# Fitting a nanobody to a helix and an acidic loop

How can one binder cover a helix of mostly small, nonpolar side chains and also satisfy the cluster of carboxylates beside it? That was the chemical problem posed by this site on our target, a metal-binding protein. Every structure and binding effect here was computed, and none was measured.

The target sequence: MTSTSSSLNEKTDRDTAPGVVVYVCRSCRSEADPNADPRTGATLAQAAVALGQAEGVDVRSVNCLANCKRGLSAAVRSADGWSYMFGSLSEDDAADLLVGARLLSSAPDGLMPWRGRPDSLKRGLVARIPPLNFTEET

The starting nanobody: EVQLVESGGGLVQPGGSLRLSCAASGYTSSILFTGWYRQAPGKGREFVAAIFRSGRIYYADSVKGRFTISRDNSKNTVYLQMNSLRAEDTAVYYCAALYRRGLPKIYWGQGTQVTVSS

Predicted starting complex, target first:
């Protein structure tokens, strides 16, 4: 008895980055192709959403992350850990966002590890944001 | 019209090799990436490898060192060389492409069966 039914465009039933959502700005333009239609940010967002559906990462397009002058832009948000804002991404960086999401999801200290982090998510780091209940002890 | 046609699947013994091809037609100059996913019976779809327009390449950890993705732009074709095949590599392999202009959506081929069995 085998029940297999899948649309190649349906989201996989496997969640490989639980507790993490990636948001990608669809309105950003890049310096490399500033007149692209659709915008380069929209291309990155659609690629990241499609790859997320294929690989079990929750990726969502958003209209703007208020960082378009340092685009392309994305955020990797954690329910219980630190959240990360990135700029200076290219349309080729969709898979790197998924890697970053999985790294953050599996990090026991809630921080995206530097070792293993894609270069785009090192160079492009704008900020990290503490968890909602963060309290500095010292 | 965008179409992807896979070929090169077949039956092979463990330790053997196969080379898959994915030939693209349509807006080939606008391809952002071409890649391979696989799905075994009763299992979820799994990423295998991708090559981006820039030449940037990704592999799933399970295939690193055994599989090689490459591209021939003159033929609009992407290849997956699969060496040291194992029984767990048995799956339908799907080519996937994203076009960056016009219709920026992922396109899928129909799949080619790879069976690794003694």
């Amino acid at each position: 008895m085998t029940s297999t039914s899948s649309s190649l465009n349906e989201k996989t039933d496997r969640d490989t980055a639980p507790g993490v959502v990636v948001y990608v700005c669809r309105s950003c333009r890049s310096e490399a192709d500033p007149n692209a239609d659709p915008r380069t940010g929209a291309t990155l967002a659609q690629a990241a959403v499609a790859l997320g559906q294929a690989e079990g990462v929750d990726v969502r397009s958003v209209n703007c992350l208020a960082n378009c002058k340092r685009g392309l832009s994305a955020a990797v948000r954690s329910a219980d850990g630190w959240s990360y804002m990135f700029g200076s991404l290219s349309e080729d960086d969709a898979a790197d966002l998924l890697v970053g999401a999985r790294l953050l999801s599996s990090a026991p200290d809630g921080l995206m590890p530097w070792r293993g982090r894609p270069d785009s998510l090192k160079r492009g780091l704008v900020a990290r944001i503490p968890p909602l209940n963060f309290t500095e002890e010292t | 019209e965008v179409q992807l046609v896979e070929s090169g699947g077949g039956l092979v013994q463990p330790g053997g090799s196969l080379r898959l091809s994915c030939a693209a037609s349509g807006y080939t100059s606008s391809i952002l990436f071409t890649g391979w996913y696989r799905q075994a019976p009763g299992k979820g779809r799994e990423f295998v490898a991708a090559i981006f327009r820039s030449g940037r390449i990704y592999y799933a950890d399970s295939v690193k060192g055994r599989f090689t993705i490459s591209r021939d732009n003159s033929k609009n074709t992407v290849y997956l060389q699969m060496n040291s095949l194992r029984a767990e590599d048995t799956a339908v392999y799907y080519c996937a492409a994203l076009y960056r202009r016009g219709l920026p959506k992922i396109y899928w081929g129909q799949g080619t069966q790879v069976t690794v069995s003694s």

Numbering ran sequentially along each chain, without an antibody scheme. At the start, the binder's CDR3 lay along the target helix at T43, Q46, A47 and A50, while its CDR2 faced the target's acidic E91, D92, D93 and D96. Each round mutated the working design, meaning the best binder so far, and was compared with it.

## 1. P104A

In terms of predicted binding, P104A made the binder inferior to the working design. The binder's P104, in CDR3, had rested against the target's Q46, and with alanine no reliable pose emerged. Proline restricts the backbone, so its ring may have shaped the loop as well as supplying contact.

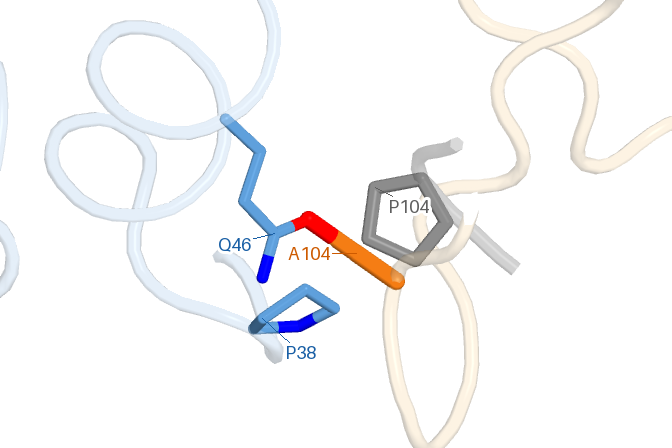
P104A near the target's P38 and Q46, with the old side chain gray, the new one orange and target residues blue. Here and below, any dashes link polar atoms that lie close in one sampled model; the description keeps to bonds found in a majority of the models.

## 2. L103E+P104A

Next came L103E+P104A, probably a looser binder than the working design. The binder's L103 had made no consistent contact, and again the complex could not be placed with confidence. Adding glutamate evidently did not compensate for the missing proline.

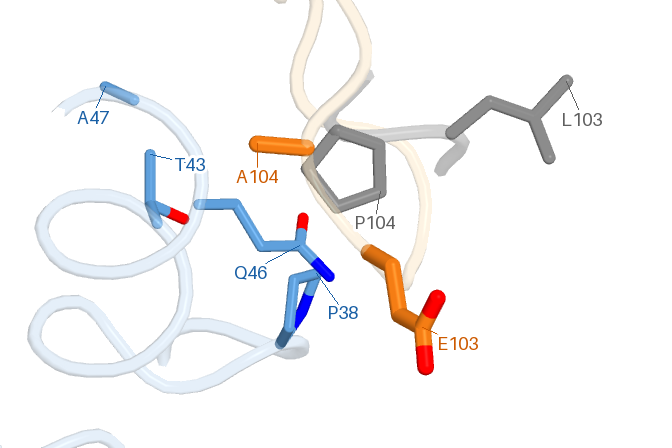
L103E+P104A laid onto the earlier pose, with the target's P38, T43, Q46 and A47.

## 3. Y58N+L103E

Compared with the working design, the binder carrying Y58N+L103E showed a predicted gain in affinity. In CDR2, Y58 had packed against the target's A95 and D96 and hydrogen-bonded to D96, whereas asparagine only grazed them. The binder's E103 gained a backbone hydrogen bond to the target's Q46.

The pose also moved, and framework residues R45, Y94 and W108 gave up interactions with the target's L8. Neither mutation could be credited alone, and both were carried forward.

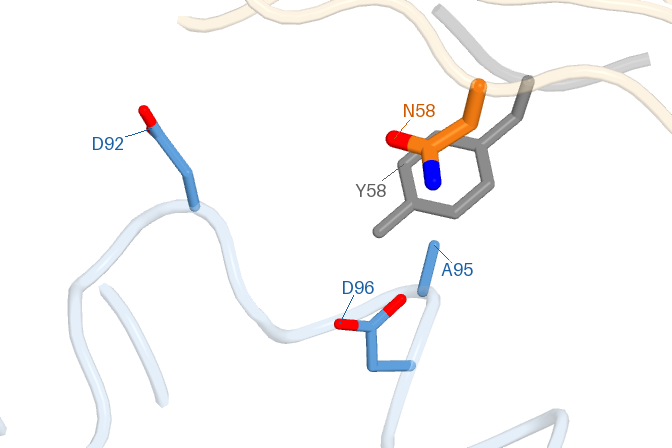
Y58N beside the target's D92, A95 and D96.

## 4. Y99L+R101G

For Y99L+R101G, the prediction was an affinity gain. The binder's position 99 kept its backbone hydrogen bond to the target's Q46. Its R101 had leaned on the target's P38, while glycine instead made a backbone hydrogen bond to Q46, and the pose shifted again. Glycine's flexibility may have let CDR3 settle against the helix, though the two effects were not separated. Both mutations joined the working design.

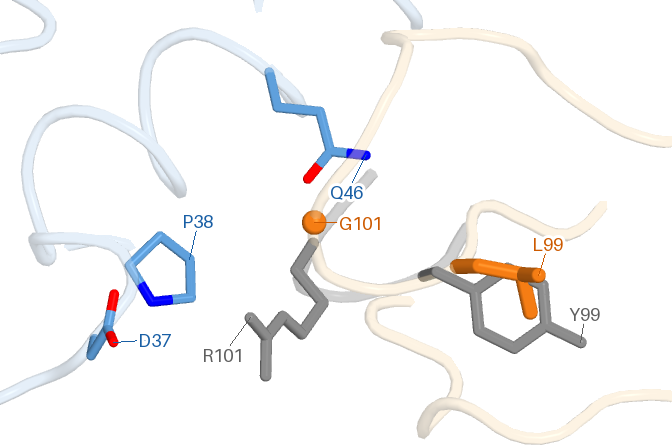
Y99L+R101G with the target's D37, P38 and Q46.

## 5. P104Q

The P104Q change hurt predicted binding badly. By now the binder's proline touched the target's Q46, V49 and A50, and glutamine reached only the first two. With both a smaller and a longer replacement faring worse, the compact, rigid ring seemed to be what mattered.

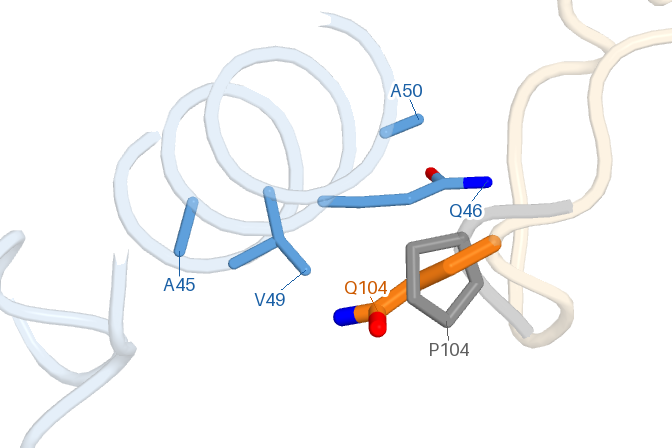
P104Q facing the target's A45, Q46, V49 and A50.

## 6. R100Y

The R100Y variant's computed affinity increased. The binder's arginine had only brushed the target's D37, P38, T43 and Q46. Tyrosine settled onto P38 and T43, and the binder's G102 gained a backbone hydrogen bond to Q46. A flat aromatic ring plausibly suited the proline and threonine surface better than a mobile, charged chain. Y100 was kept.

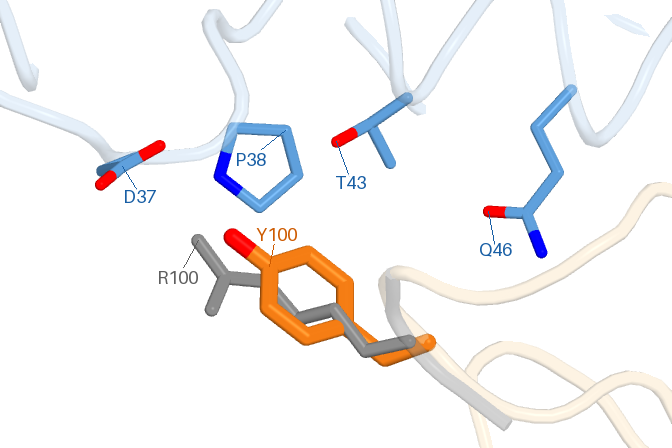
R100Y among the target's D37, P38, T43 and Q46.

## 7. L99V

As far as modelled binding went, L99V left the binder far inferior to the working design. The binder's leucine had held the target's Q46 through a backbone hydrogen bond, and valine yielded no dependable pose. Unlike leucine or the original tyrosine, valine branches right beside the backbone, which may have disturbed the loop's shape.

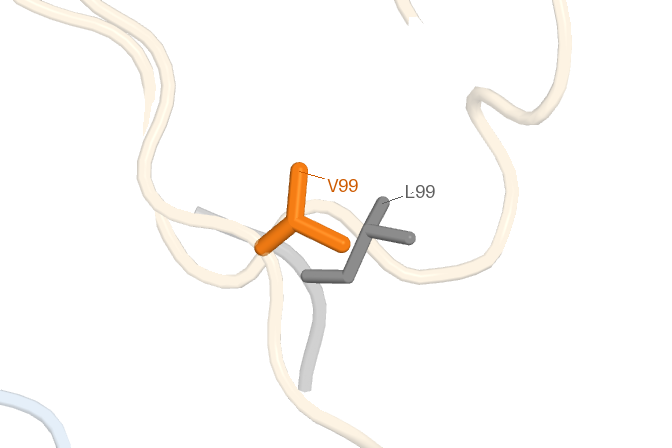
The L99V mutation in the binder's CDR3.

## 8. R56K

Then came R56K, predicted to bind more tightly than the working design. Like arginine, lysine at this CDR2 position packed against the target's D92 and formed salt bridges with D93 and D96. What changed was next door, where the binder's N58 gained a hydrogen bond to D96. Perhaps the smaller charged group left room for it. K56 was carried forward.

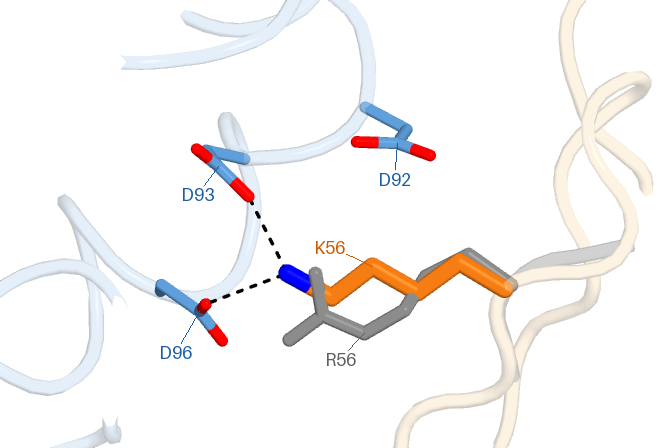
R56K with the target's D92, D93 and D96.

## 9. F52Y+S54M

Against the working design, F52Y+S54M showed a loss of predicted affinity. Either ring at the binder's position 52 lay on the target's D92, but methionine could not replace the hydrogen bond from the binder's S54 to that aspartate. Two more hydrogen bonds vanished, from the binder's R45 to the target's A54 backbone and from its N58 to the target's D96. Losing serine's hydroxyl was a plausible cause, but it was not tested alone.

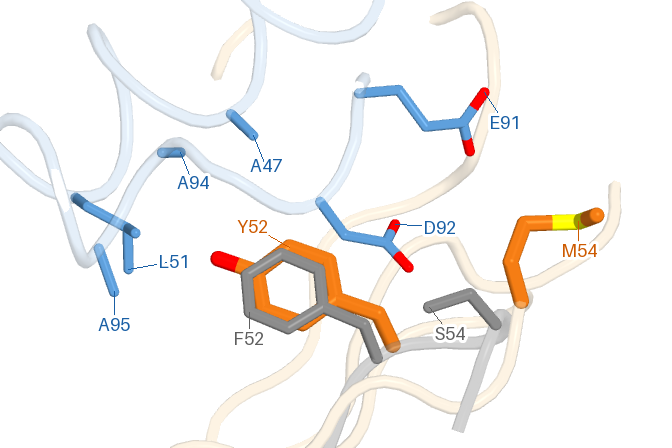
F52Y+S54M near the target's L51, E91, D92 and A95.

## 10. L32S+K56Y

With L32S+K56Y, the prediction was a large affinity loss. In CDR1, serine hardly reached the target's T43, which leucine had covered. Tyrosine at binder position 56 still touched the target's D92 but forfeited both salt bridges. The pose moved, and the binder's R53 lost its salt bridge to the target's E91. Packing and charge pairing suffered together, so the blame could not be divided.

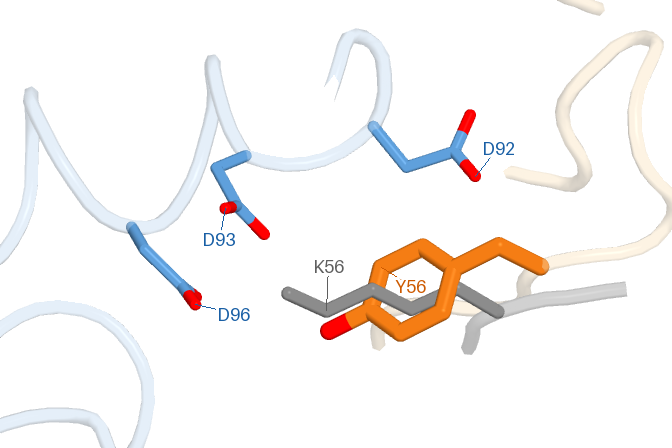
K56Y beside the target's D92, D93 and D96.

## 11. N58D

The N58D change was computed to hurt binding. The binder's residue still touched the target's A95, but an amide that had donated a hydrogen bond to the target's D96 became a negative charge beside it. Repulsion probably outweighed a new hydrogen bond from the binder's K56 to the target's D92 backbone.

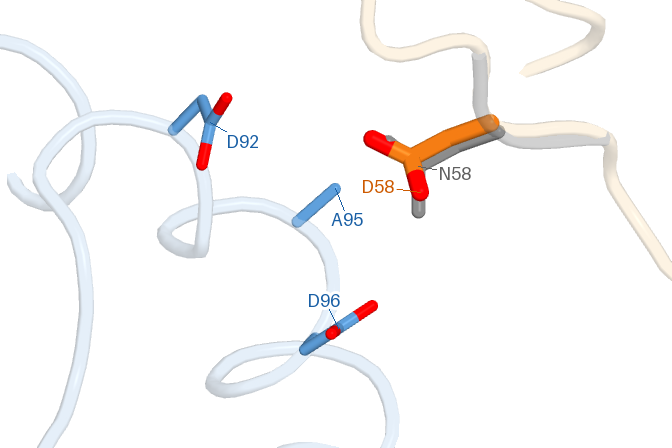
N58D with the target's D92, A95 and D96.

## 12. L98I+G101K

The L98I+G101K variant's predicted affinity was roughly maintained. At binder position 98, isoleucine kept the target's A47 and A50 but traded Q46 for L51. The binder's G101 by now made little contact, whereas lysine met the target's P38 and formed a backbone hydrogen bond to Q46. The binder's L32, F52 and Y100 also picked up contacts, yet none of this produced a clear gain, and the working design stayed unchanged.

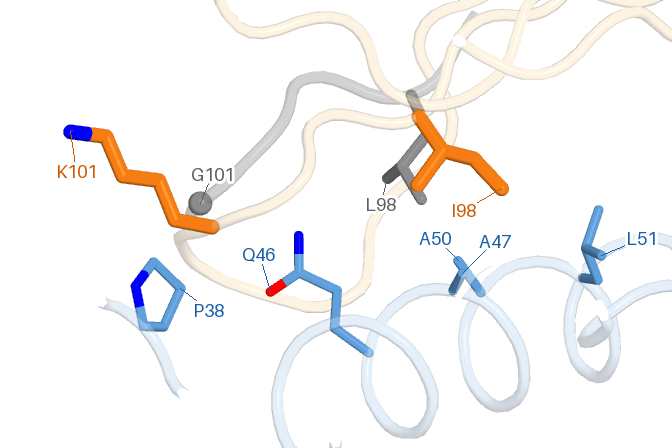
L98I+G101K along the target's P38, Q46, A47, A50 and L51.

## 13. K56S

In terms of expected binding, K56S put the binder below the working design. Serine still touched the target's D92, but the salt bridges to D93 and D96 disappeared, as did the hydrogen bond from the binder's N58 to D96. This single mutation supported the inference that the acidic patch favored a long, positive side chain.

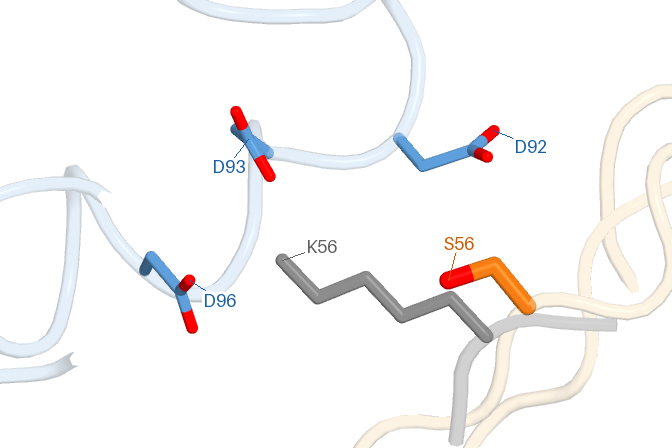
K56S facing the target's D92, D93 and D96.

## 14. I106F

With I106F, predicted binding was looser than in the working design. Phenylalanine kept isoleucine's contacts with the target's A50 and L51 and extended to A54, but the binder's P104 lost touch with A50. The larger ring may have crowded the proline away from the helix.

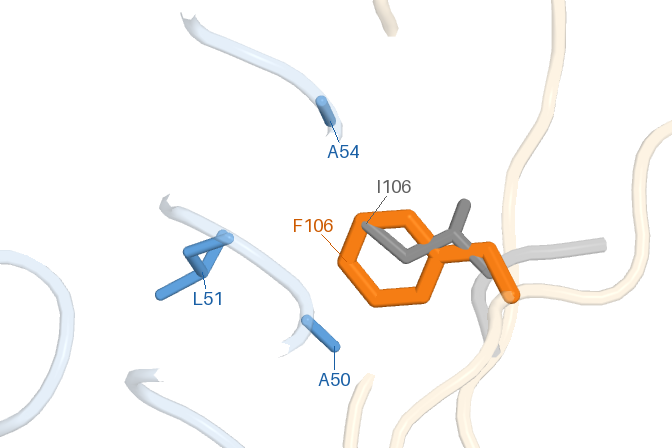
I106F against the target's A50, L51 and A54.

## 15. L32F+S54N

Relative to the working design, L32F+S54N showed a large loss of modelled affinity. The binder's F32 reached beyond the target's T43 to A47 and E91. Its N54 preserved serine's hydrogen bond to the target's D92, and its K56 gained one to that residue's backbone. These contacts did not explain the loss.

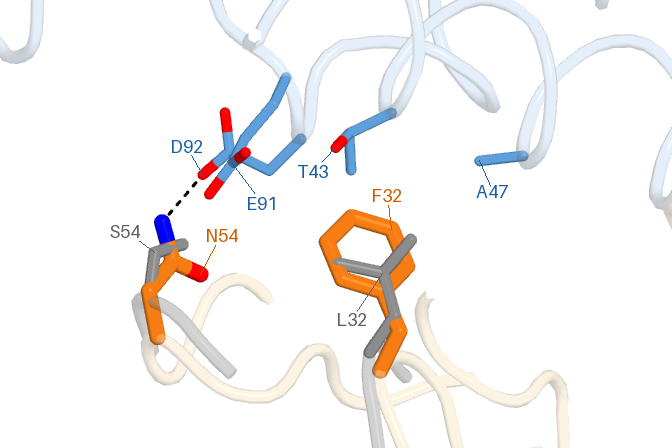
L32F+S54N with the target's T43, A47, E91 and D92.

## What this target wants

The best design overall came from round 8 and carried R56K+Y58N+Y99L+R100Y+R101G+L103E. It had a confidently modelled interface and was predicted to bind far better than the starting nanobody.

Its sequence: EVQLVESGGGLVQPGGSLRLSCAASGYTSSILFTGWYRQAPGKGREFVAAIFRSGKINYADSVKGRFTISRDNSKNTVYLQMNSLRAEDTAVYYCAALLYGGEPKIYWGQGTQVTVSS

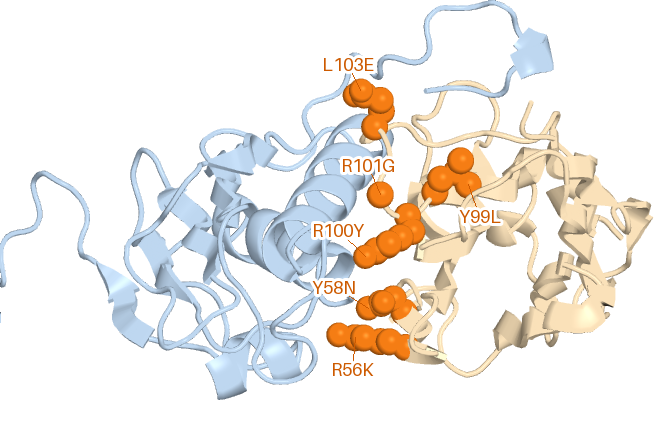
The final complex, with the target pale blue, the binder pale orange and side chains that differ from the start as orange spheres.

Along the target's helix, the predictions favored snug, nonpolar packing from the binder's L32, L98, P104 and I106, with an aromatic Y100 over the target's P38 and T43. The CDR3 backbone repeatedly hydrogen-bonded to the target's Q46. Farther along, the binder's F33, Y37, R45, F47 and W108 covered the target's L51, A54 and E55, though these binder positions were never varied.

At the acidic patch, the predictions favored positive charges and small hydrogen-bond donors. The binder's R53 paired with the target's E91, and its K56 with D93 and D96. Its S54 and N58 bonded to the target's D92 and D96 respectively, while its F52 packed against D92.

On the binder, the predictions argued against replacing P104, placing valine at 99, removing the charge at 56, putting an acid at 58 or enlarging I106 to phenylalanine. They favored a good fit of shape and charge over simply touching more of the target.